The site centers on a phenylalanine in a loop of the target, a toxin from Oricola sp. It is a large aromatic side chain set among polar neighbors, with an arginine a few residues further along. The binder was a 79-residue minibinder that met this surface with its third and fourth helices. All structures here were modelled, and whether each change helped or hurt binding was likewise a computed prediction that no experiment has checked.

Target sequence: MAKYQFSKLAERDLEDIADYTVMNFGVFKTREYKALLIQSAKTAANFPSIGRPYTTEHGRIFQRFNVGRHVLFYQPTEQGIFIVRVLHLMMDFDQYLD

Starting binder sequence: DDDVIERAYSAFEEAAERAGLPEFVDDIVEDLESILSNKDKSEEELKDELARSMKEMTDNPRLLIAAGQFFAALLERRQ

Predicted starting complex, target first:
Amino acid sequence: MAKYQFSKLAERDLEDIADYTVMNFGVFKTREYKALLIQSAKTAANFPSIGRPYTTEHGRIFQRFNVGRHVLFYQPTEQGIFIVRVLHLMMDFDQYLD
Amino acid sequence: DDDVIERAYSAFEEAAERAGLPEFVDDIVEDLESILSNKDKSEEELKDELARSMKEMTDNPRLLIAAGQFFAALLERRQ
Repeated sequence: MAKYQFSKLAERDLEDIADYTVMNFGVFKTREYKALLIQSAKTAANFPSIGRPYTTEHGRIFQRFNVGRHVLFYQPTEQGIFIVRVLHLMMDFDQYLD
Repeated sequence: DDDVIERAYSAFEEAAERAGLPEFVDDIVEDLESILSNKDKSEEELKDELARSMKEMTDNPRLLIAAGQFFAALLERRQ
């Protein structure tokens, strides 16, 4: 069974996304969007190569999977994936991955 | 489990229709059944091929997620 795990920073990213989404779109849309992000994590855990490779300026390598207005950044593990960040499309990714 | 597979397939069909791609469901299913029937490949090799097939199908994340649930159910049934 494939496993997915969010880093502490990725859990904070999800909380920030939920806070922003509930303020702007309400509770129902927030629950839907969070479910989408969680299902994307489950899909990537089952199929780790669904993402595209992303290499930071310092040479660190991740997989990225675009979901809605956010990008799931993860690394494959022996049992699934480890999700390091969940960042908005418009962010400067290297600032948050290095 | 056939119930899991049927629910996943229905969700996949619905996602494909919403994405404007219902005509590809049968073609994609044939490709995936061919991929899954290859007994010479490891599970990791099959997952990599399925991921490529999904990405060739669409960039739509909801459709990718629905297809992935269907493919995961088929992989479990493969025995």

The phenylalanine is target Phe47. In the starting model, binder Lys47, Leu50, Met54, Phe71 and Leu75 all lay against it. Next to it, binder Asp48 hydrogen-bonded to target Ser49, Lys55 hydrogen-bonded to the backbone of target Ser49 and Gly51, and Ala51 sat on target Ser49 and Ile50. Binder Asp59 formed a salt bridge with target Arg52. Helix 4 covered the rest: Arg62 on target Leu36, Ile65 on target Gln39 and Ser40, Leu64 on target Phe65, and Pro61 on target Val67. Each trial below was compared with the parent, the best design up to that point, and its mutations were carried forward only if binding was predicted to improve.

Trial 1 combined Asp48→Leu and Asp59→Asn. Predicted affinity fell far below the parent's. In the parent, Asp48 hydrogen-bonded to target Ser49 and Asp59 paired with target Arg52; the model gave no dependable placement for either replacement. A likely reason is lost polarity and charge, since leucine's side chain cannot hydrogen-bond and asparagine is neutral. The two effects cannot be separated here.

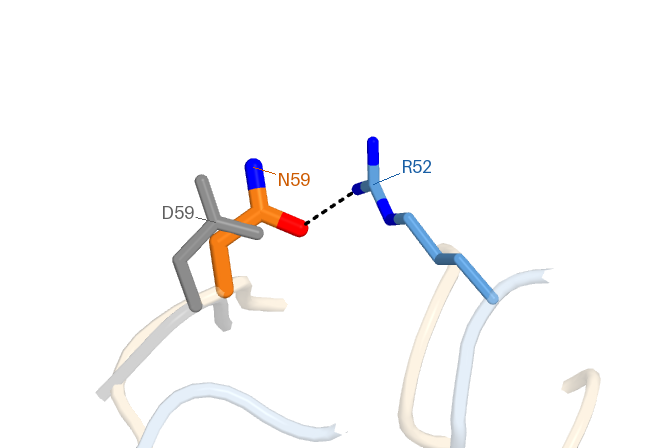
Close-up of Asp59→Asn with target Arg52, showing the old side chain in gray, the new one in orange and the target in blue. Each close-up shows one of several predicted models, with close polar atoms joined by dashes; the text goes by what most predictions agree on, which may be fewer bonds.

Trial 2 made one mutation, Leu50→Lys, in helix 3. It was predicted to bind much worse. Leu50 had rested on target Phe47, and the lysine variant had no reliable modelled pose. The probable problem was a charged side chain put where an apolar one had met an aromatic ring.

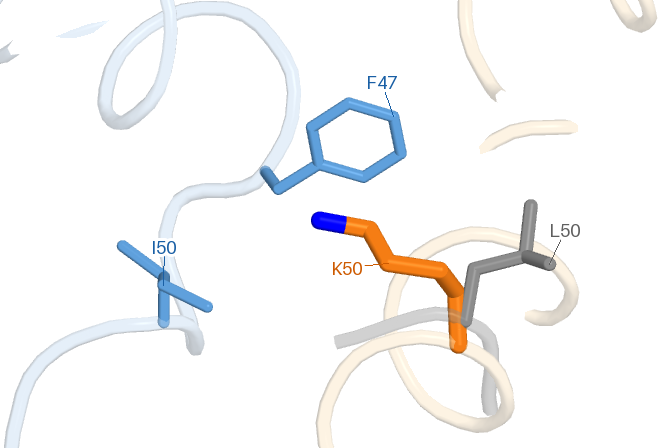
Close-up of Leu50→Lys, laid onto the earlier design's pose, with target Phe47 and Ile50.

Trial 3 paired Met54→Glu with Arg62→Met. The result was a large predicted loss. Met54 had bridged target Phe47 and Ile50, while Arg62 had lain along target Leu36. Neither new contact could be modelled with confidence. Glutamate's negative charge probably suited the apolar pocket at position 54 poorly, but the share owed to Arg62→Met is unknown.

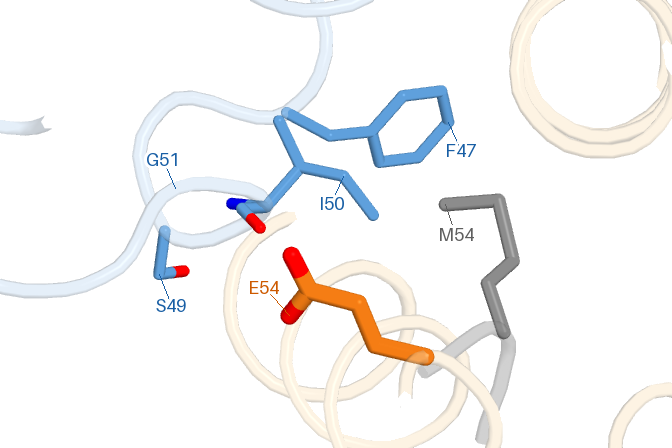
Close-up of Met54→Glu, laid onto the earlier design's pose, with target Phe47, Ser49, Ile50 and Gly51.

Trial 4 tested Lys55→Arg + Ile65→Val. Computed binding went up, and both mutations entered the parent. Arg55 kept the hydrogen bond to the backbone of target Ser49 and the contact with Ile50, but gave up the bond to Gly51. It also lay against target Arg52, another positive charge. Val65 touched the same Gln39 and Ser40 as before, and the salt bridge from binder Asp59 to target Arg52 disappeared. These contacts do not explain the gain, nor do they show which mutation supplied it.

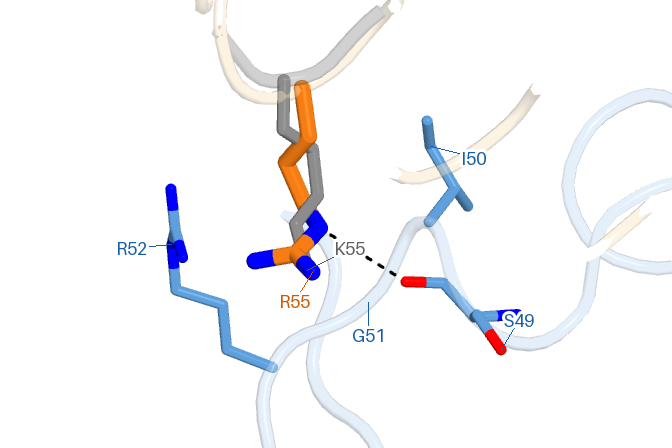
Close-up of Lys55→Arg with target Ser49, Ile50, Gly51 and Arg52.

Trial 5 changed Gly68→Met, alone, in the middle of helix 4. This brought a predicted gain, and Met68 joined the parent. Glycine had offered no side chain and only grazed target Thr43 and Phe47; methionine covered both and reached Ile50. Binder Glu56 now formed a salt bridge with target Arg52, while Leu50 and Met54 moved off the Phe47 area. The added apolar surface is the simplest explanation.

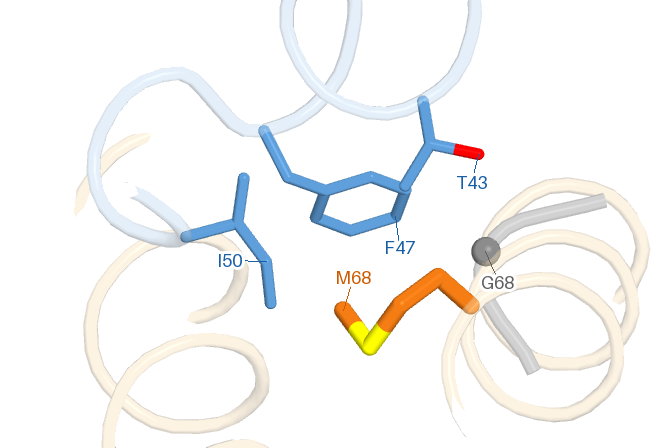
Close-up of Gly68→Met with target Thr43, Phe47 and Ile50.

Trial 6 replaced two neighbors on helix 4, Met68→Ser + Ala72→Leu. The pair was predicted to bind worse than the parent. Ser68 gained a hydrogen bond to target Thr43 and still touched Phe47, but no longer reached Ile50. Leu72 extended from Phe47 to Asn46. Elsewhere, the Lys47 hydrogen bond and the Glu56 salt bridge were lost, though Leu50 returned to Phe47. Serine's smaller, polar side chain may have cost apolar contact, but Leu72 could have contributed too.

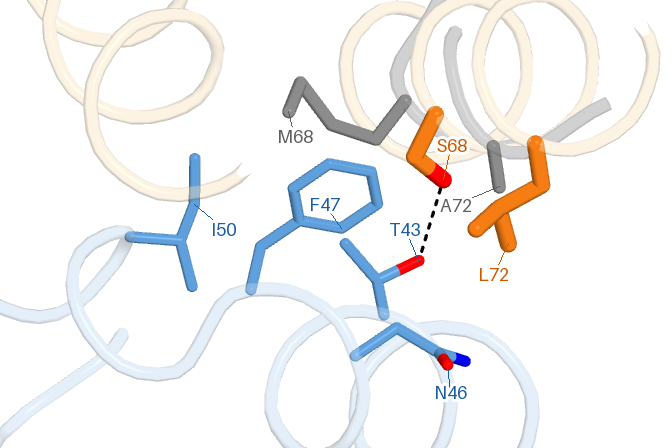
Close-up of Met68→Ser and Ala72→Leu with target Thr43, Asn46, Phe47 and Ile50.

Trial 7 put two aromatics side by side in helix 3: Arg55→Trp + Glu56→Tyr. Predicted affinity dropped steeply. Arg55 had held the backbone of target Ser49, and Glu56 had paired with target Arg52. The model could not place either aromatic convincingly. Removing the negative charge opposite target Arg52 is a plausible cause, although the trial does not separate the two positions.

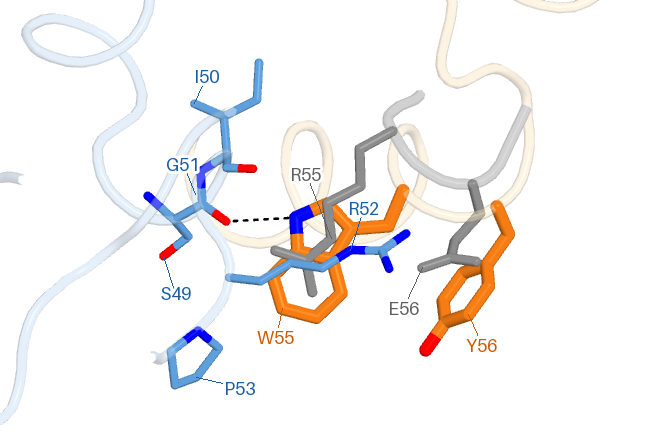
Close-up of Arg55→Trp and Glu56→Tyr with target Ser49, Ile50, Gly51, Arg52 and Pro53.

Trial 8 made the conservative mutation Asp48→Glu. Even so, binding was computed to be far weaker. Asp48 had hydrogen-bonded to target Ser49, whereas Glu48 made only marginal contact with it. The Glu56 salt bridge and the hydrogen bond from binder Gln69 to target Gln39 were lost as well. Both side chains carry the same charge, so the extra length of glutamate was probably what the site did not accommodate.

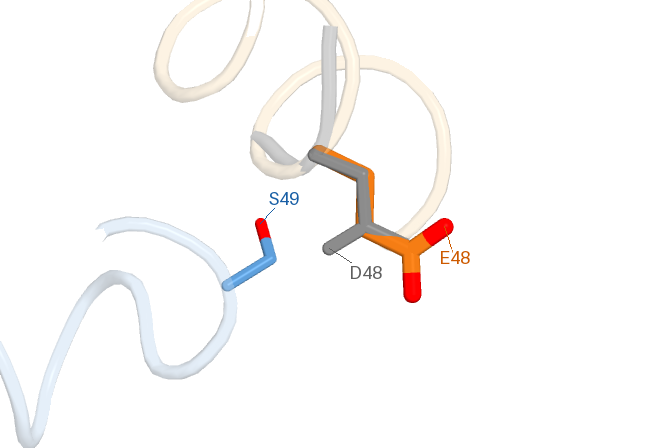
Close-up of Asp48→Glu with target Ser49.

Trial 9 joined Lys47→Leu with Ala72→Gly. The model predicted a large loss. Lys47 had hydrogen-bonded to the backbone of target Asn46 and lain on Phe47, which Ala72 also touched from helix 4. No trustworthy arrangement emerged for the new residues. Leucine cannot replace the lysine's hydrogen bond, and glycine has no side chain to offer Phe47; either change could have contributed.

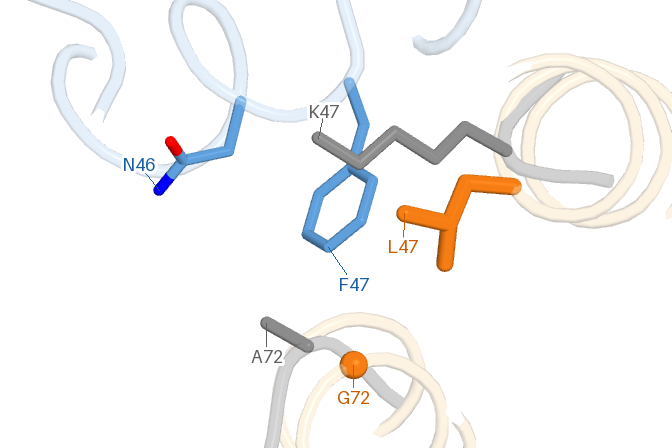
Close-up of Lys47→Leu and Ala72→Gly with target Asn46 and Phe47.

Trial 10 tried Arg52→Lys on the binder, not to be confused with the target's own Arg52. Computed binding stayed level, and the parent was kept. Arg52 had only brushed target Ser49; Lys52 settled against it more fully. The positive charge was unchanged, which may be why the swap made little difference.

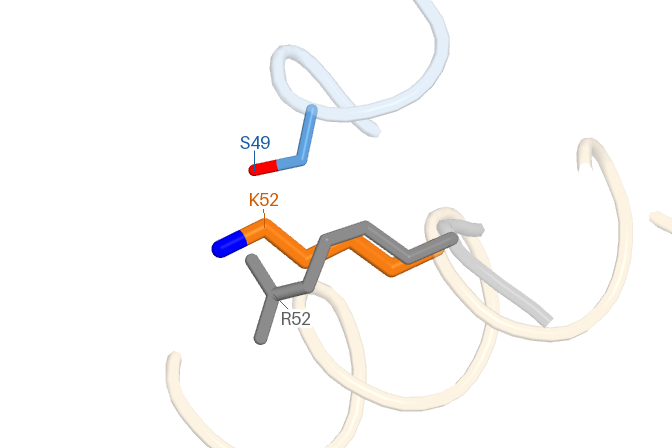
Close-up of binder Arg52→Lys with target Ser49.

Trial 11 changed Arg55→Leu by itself. It was predicted to bind much worse. Leu55 still covered target Ile50 but lost the hydrogen bond to the backbone of Ser49. It also moved a positive charge away from target Arg52, with no predicted benefit. The Glu56 salt bridge vanished too, along with Met68's contact with Ile50. Arginine's ability to hydrogen-bond, which leucine lacks, was probably important here.

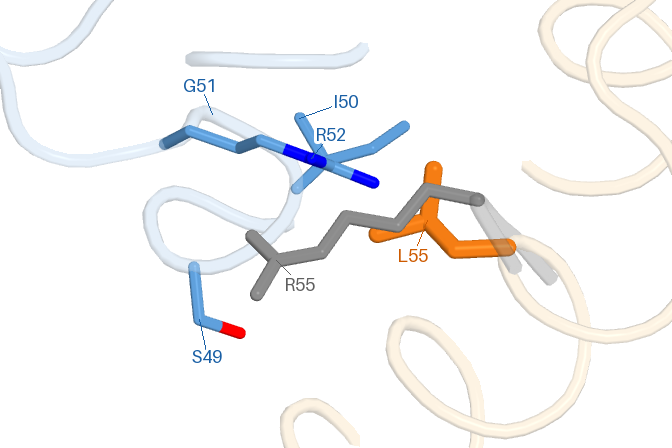
Close-up of Arg55→Leu with target Ser49, Ile50, Gly51 and Arg52.

Trial 12 brought together Ala51→Glu and Glu76→Arg. Predicted affinity fell sharply. Ala51 had sat on target Ser49 and Ile50, while Glu76 had no lasting contact with the target. The modelled pose of the variant could not be relied on. A larger, charged side chain at position 51 is the likelier difficulty, though Glu76→Arg was not tested separately.

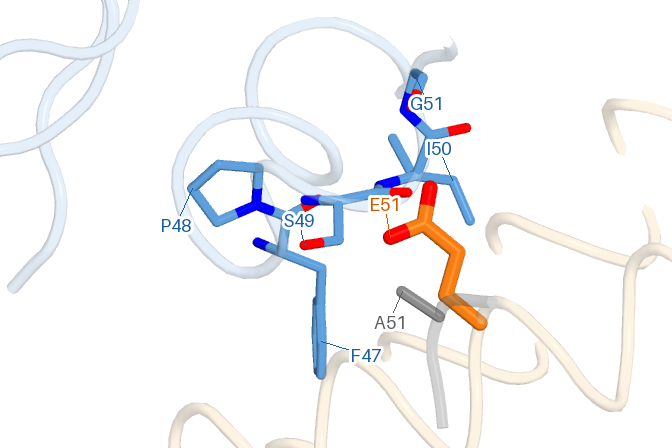
Close-up of Ala51→Glu, laid onto the earlier design's pose, with target Phe47, Pro48, Ser49, Ile50 and Gly51.

Trial 13 coupled Phe71→Leu with Glu76→Asp. Binding was predicted to be worse, though not drastically so. Residue 71 skimmed target Phe47 both before and after the change, and residue 76 had no stable target contact in either form. The contacts therefore leave this loss unexplained.

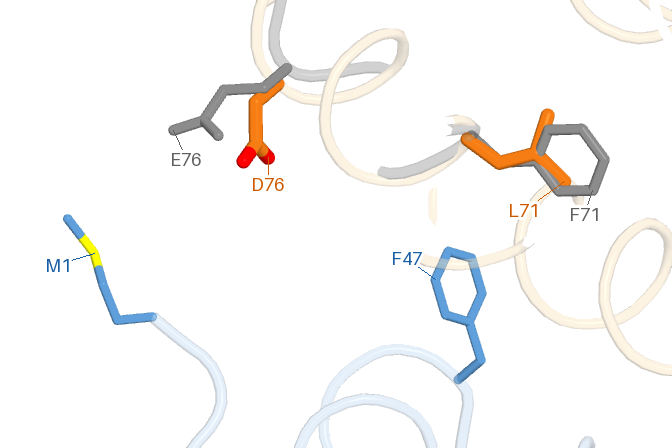
Close-up of Phe71→Leu and Glu76→Asp with target Met1 and Phe47.

Trial 14 tested Ala51→Ser + Leu64→Met. Despite the modest size of both changes, the predicted loss was large. Ser51 kept target Ile50 but lost Ser49. Met64 held on to target Phe65 and added Ile50. The Glu56 salt bridge to target Arg52 was also gone, and the missing charge pairing may account for part of the fall. The trial cannot say which mutation disturbed it.

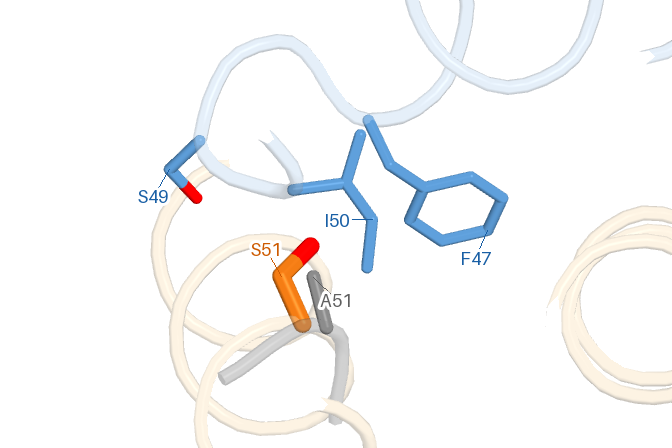
Close-up of Ala51→Ser with target Phe47, Ser49 and Ile50.

Trial 15 isolated position 56 with Glu56→Trp. Computed binding went down severely. Glu56 had formed the salt bridge with target Arg52, but Trp56 made no steady contact with the target. Arg55 and Met68 both came away from target Ile50. A neutral aromatic cannot replace the glutamate's negative charge, which probably explains much of the loss.

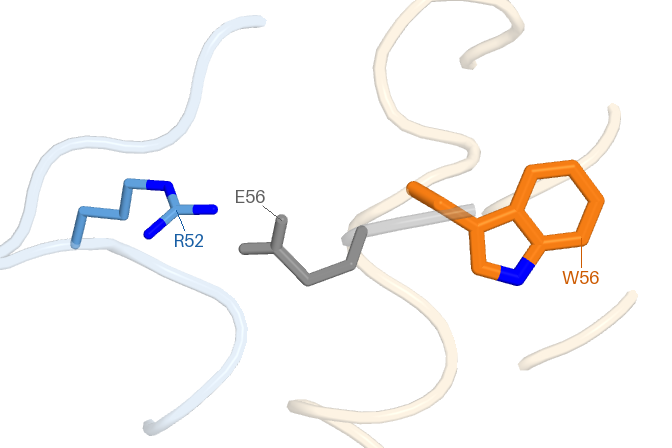
Close-up of Glu56→Trp with target Arg52.

Trial 16 combined Arg62→Ala with Ala72→Glu. The outcome was a heavy predicted loss. Ala62 hardly reached target Leu36, which Arg62 had covered. Glu72 still lay on target Phe47, and Arg55 gained contact with Gly51. Placing a negative charge against an aromatic ring may have been unfavorable, but the shortened residue 62 was changed in the same trial.

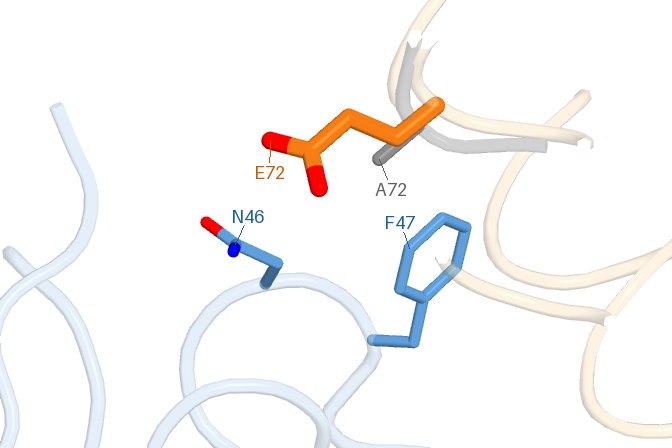
Close-up of Ala72→Glu with target Asn46 and Phe47.

Trial 17 used Arg62→Thr + Val65→Ile. No real change in affinity was predicted, so neither mutation was adopted. Thr62 let go of target Leu36 altogether. Ile65 gave up Gln39 but kept Ser40 and added Thr43 and Phe65. The Asp59 salt bridge to target Arg52 reappeared, while Gln69 lost its hydrogen bond to Gln39. Isoleucine's larger apolar surface may have offset the contact lost at position 62.

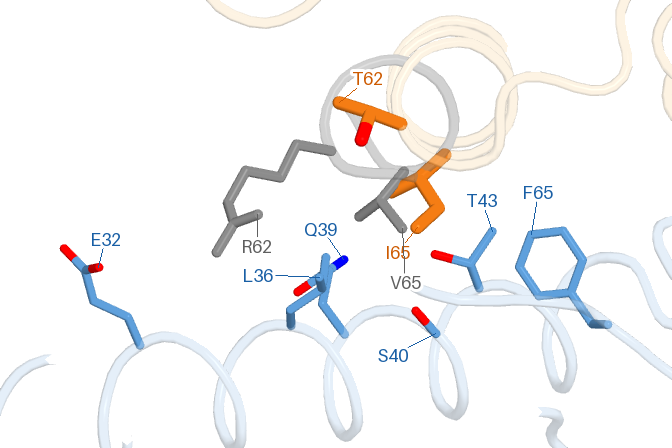
Close-up of Val65→Ile and Arg62→Thr with target Glu32, Leu36, Gln39, Ser40, Thr43 and Phe65.

Trial 18 paired Arg52→Lys with Asn60→Asp, in the loop between the two helices. The pair was predicted to bind better than the parent and replaced it. Lys52 rested on target Ser49, as it had when tested alone without a predicted gain. Residue 60 had no steady target contact as either asparagine or aspartate. The improvement therefore seems to depend on Asp60, alone or together with Lys52, but the contacts do not show how.

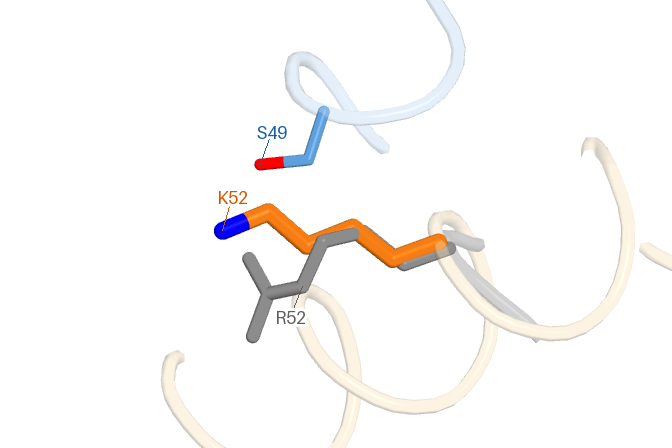
Close-up of binder Arg52→Lys with target Ser49.

Trial 19 made Glu56→Asp and Ala72→Gln together. Predicted affinity was essentially unchanged, and the parent stood. Asp56 preserved the salt bridge to target Arg52. Gln72 stayed on target Phe47 and added contact and a hydrogen bond with Asn46. Keeping the negative charge at position 56 probably helped to preserve binding.

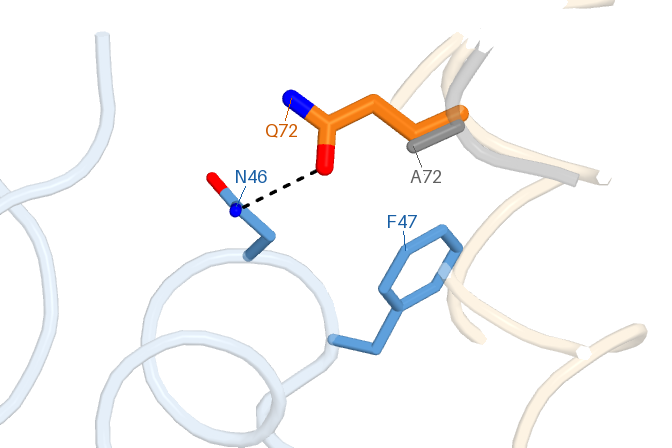
Close-up of Ala72→Gln with target Asn46 and Phe47.

The best design overall was therefore the one from trial 18. It carried Arg52→Lys, Lys55→Arg, Asn60→Asp, Ile65→Val and Gly68→Met, and was predicted to bind far better than the starting binder.

Final binder sequence: DDDVIERAYSAFEEAAERAGLPEFVDDIVEDLESILSNKDKSEEELKDELAKSMREMTDDPRLLVAAMQFFAALLERRQ

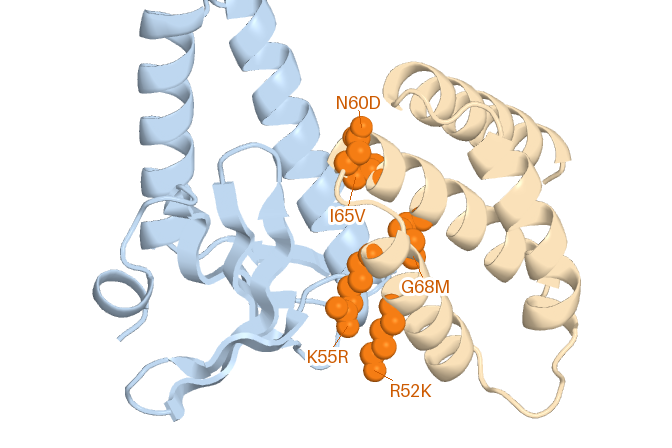
The whole final complex, with the target in pale blue, the binder in pale orange and the side chains that differ from the start as orange spheres.

For this target, the predictions favor apolar cover over Phe47 and Ile50, framed by a few exact polar contacts. Methionine at position 68 is the clearest apolar gain. Lysine at position 50 was strongly disfavored in the starting design, and glutamate at 54 or 72 appeared only in losing pairs. Glutamine at 72 was tolerated alongside Asp56.

Around that patch, position 48 favors aspartate, since even glutamate was predicted to be much worse. Position 55 favors a positive, hydrogen-bonding side chain: arginine was part of a winning pair, while leucine alone brought a large loss. Position 56 favors a negative charge facing target Arg52; tryptophan there was costly, and aspartate was tolerated in a pair. Alanine is the safest choice at position 51, because serine and glutamate both came with large losses, though never alone. Lys47 is also best kept, with the caution that its only replacement was tested together with another mutation.

Other positions look more forgiving. Lysine and arginine were interchangeable at position 52, and valine or isoleucine served at 65. Threonine at 62 was tolerated beside Ile65, so the contact with target Leu36 may not be essential. Aspartate at position 60 is worth keeping, although its benefit has no visible contact behind it. Above all, the predictions warn against removing charge or hydrogen bonding near target Ser49 and Arg52, and against putting charge into the apolar patch around Phe47.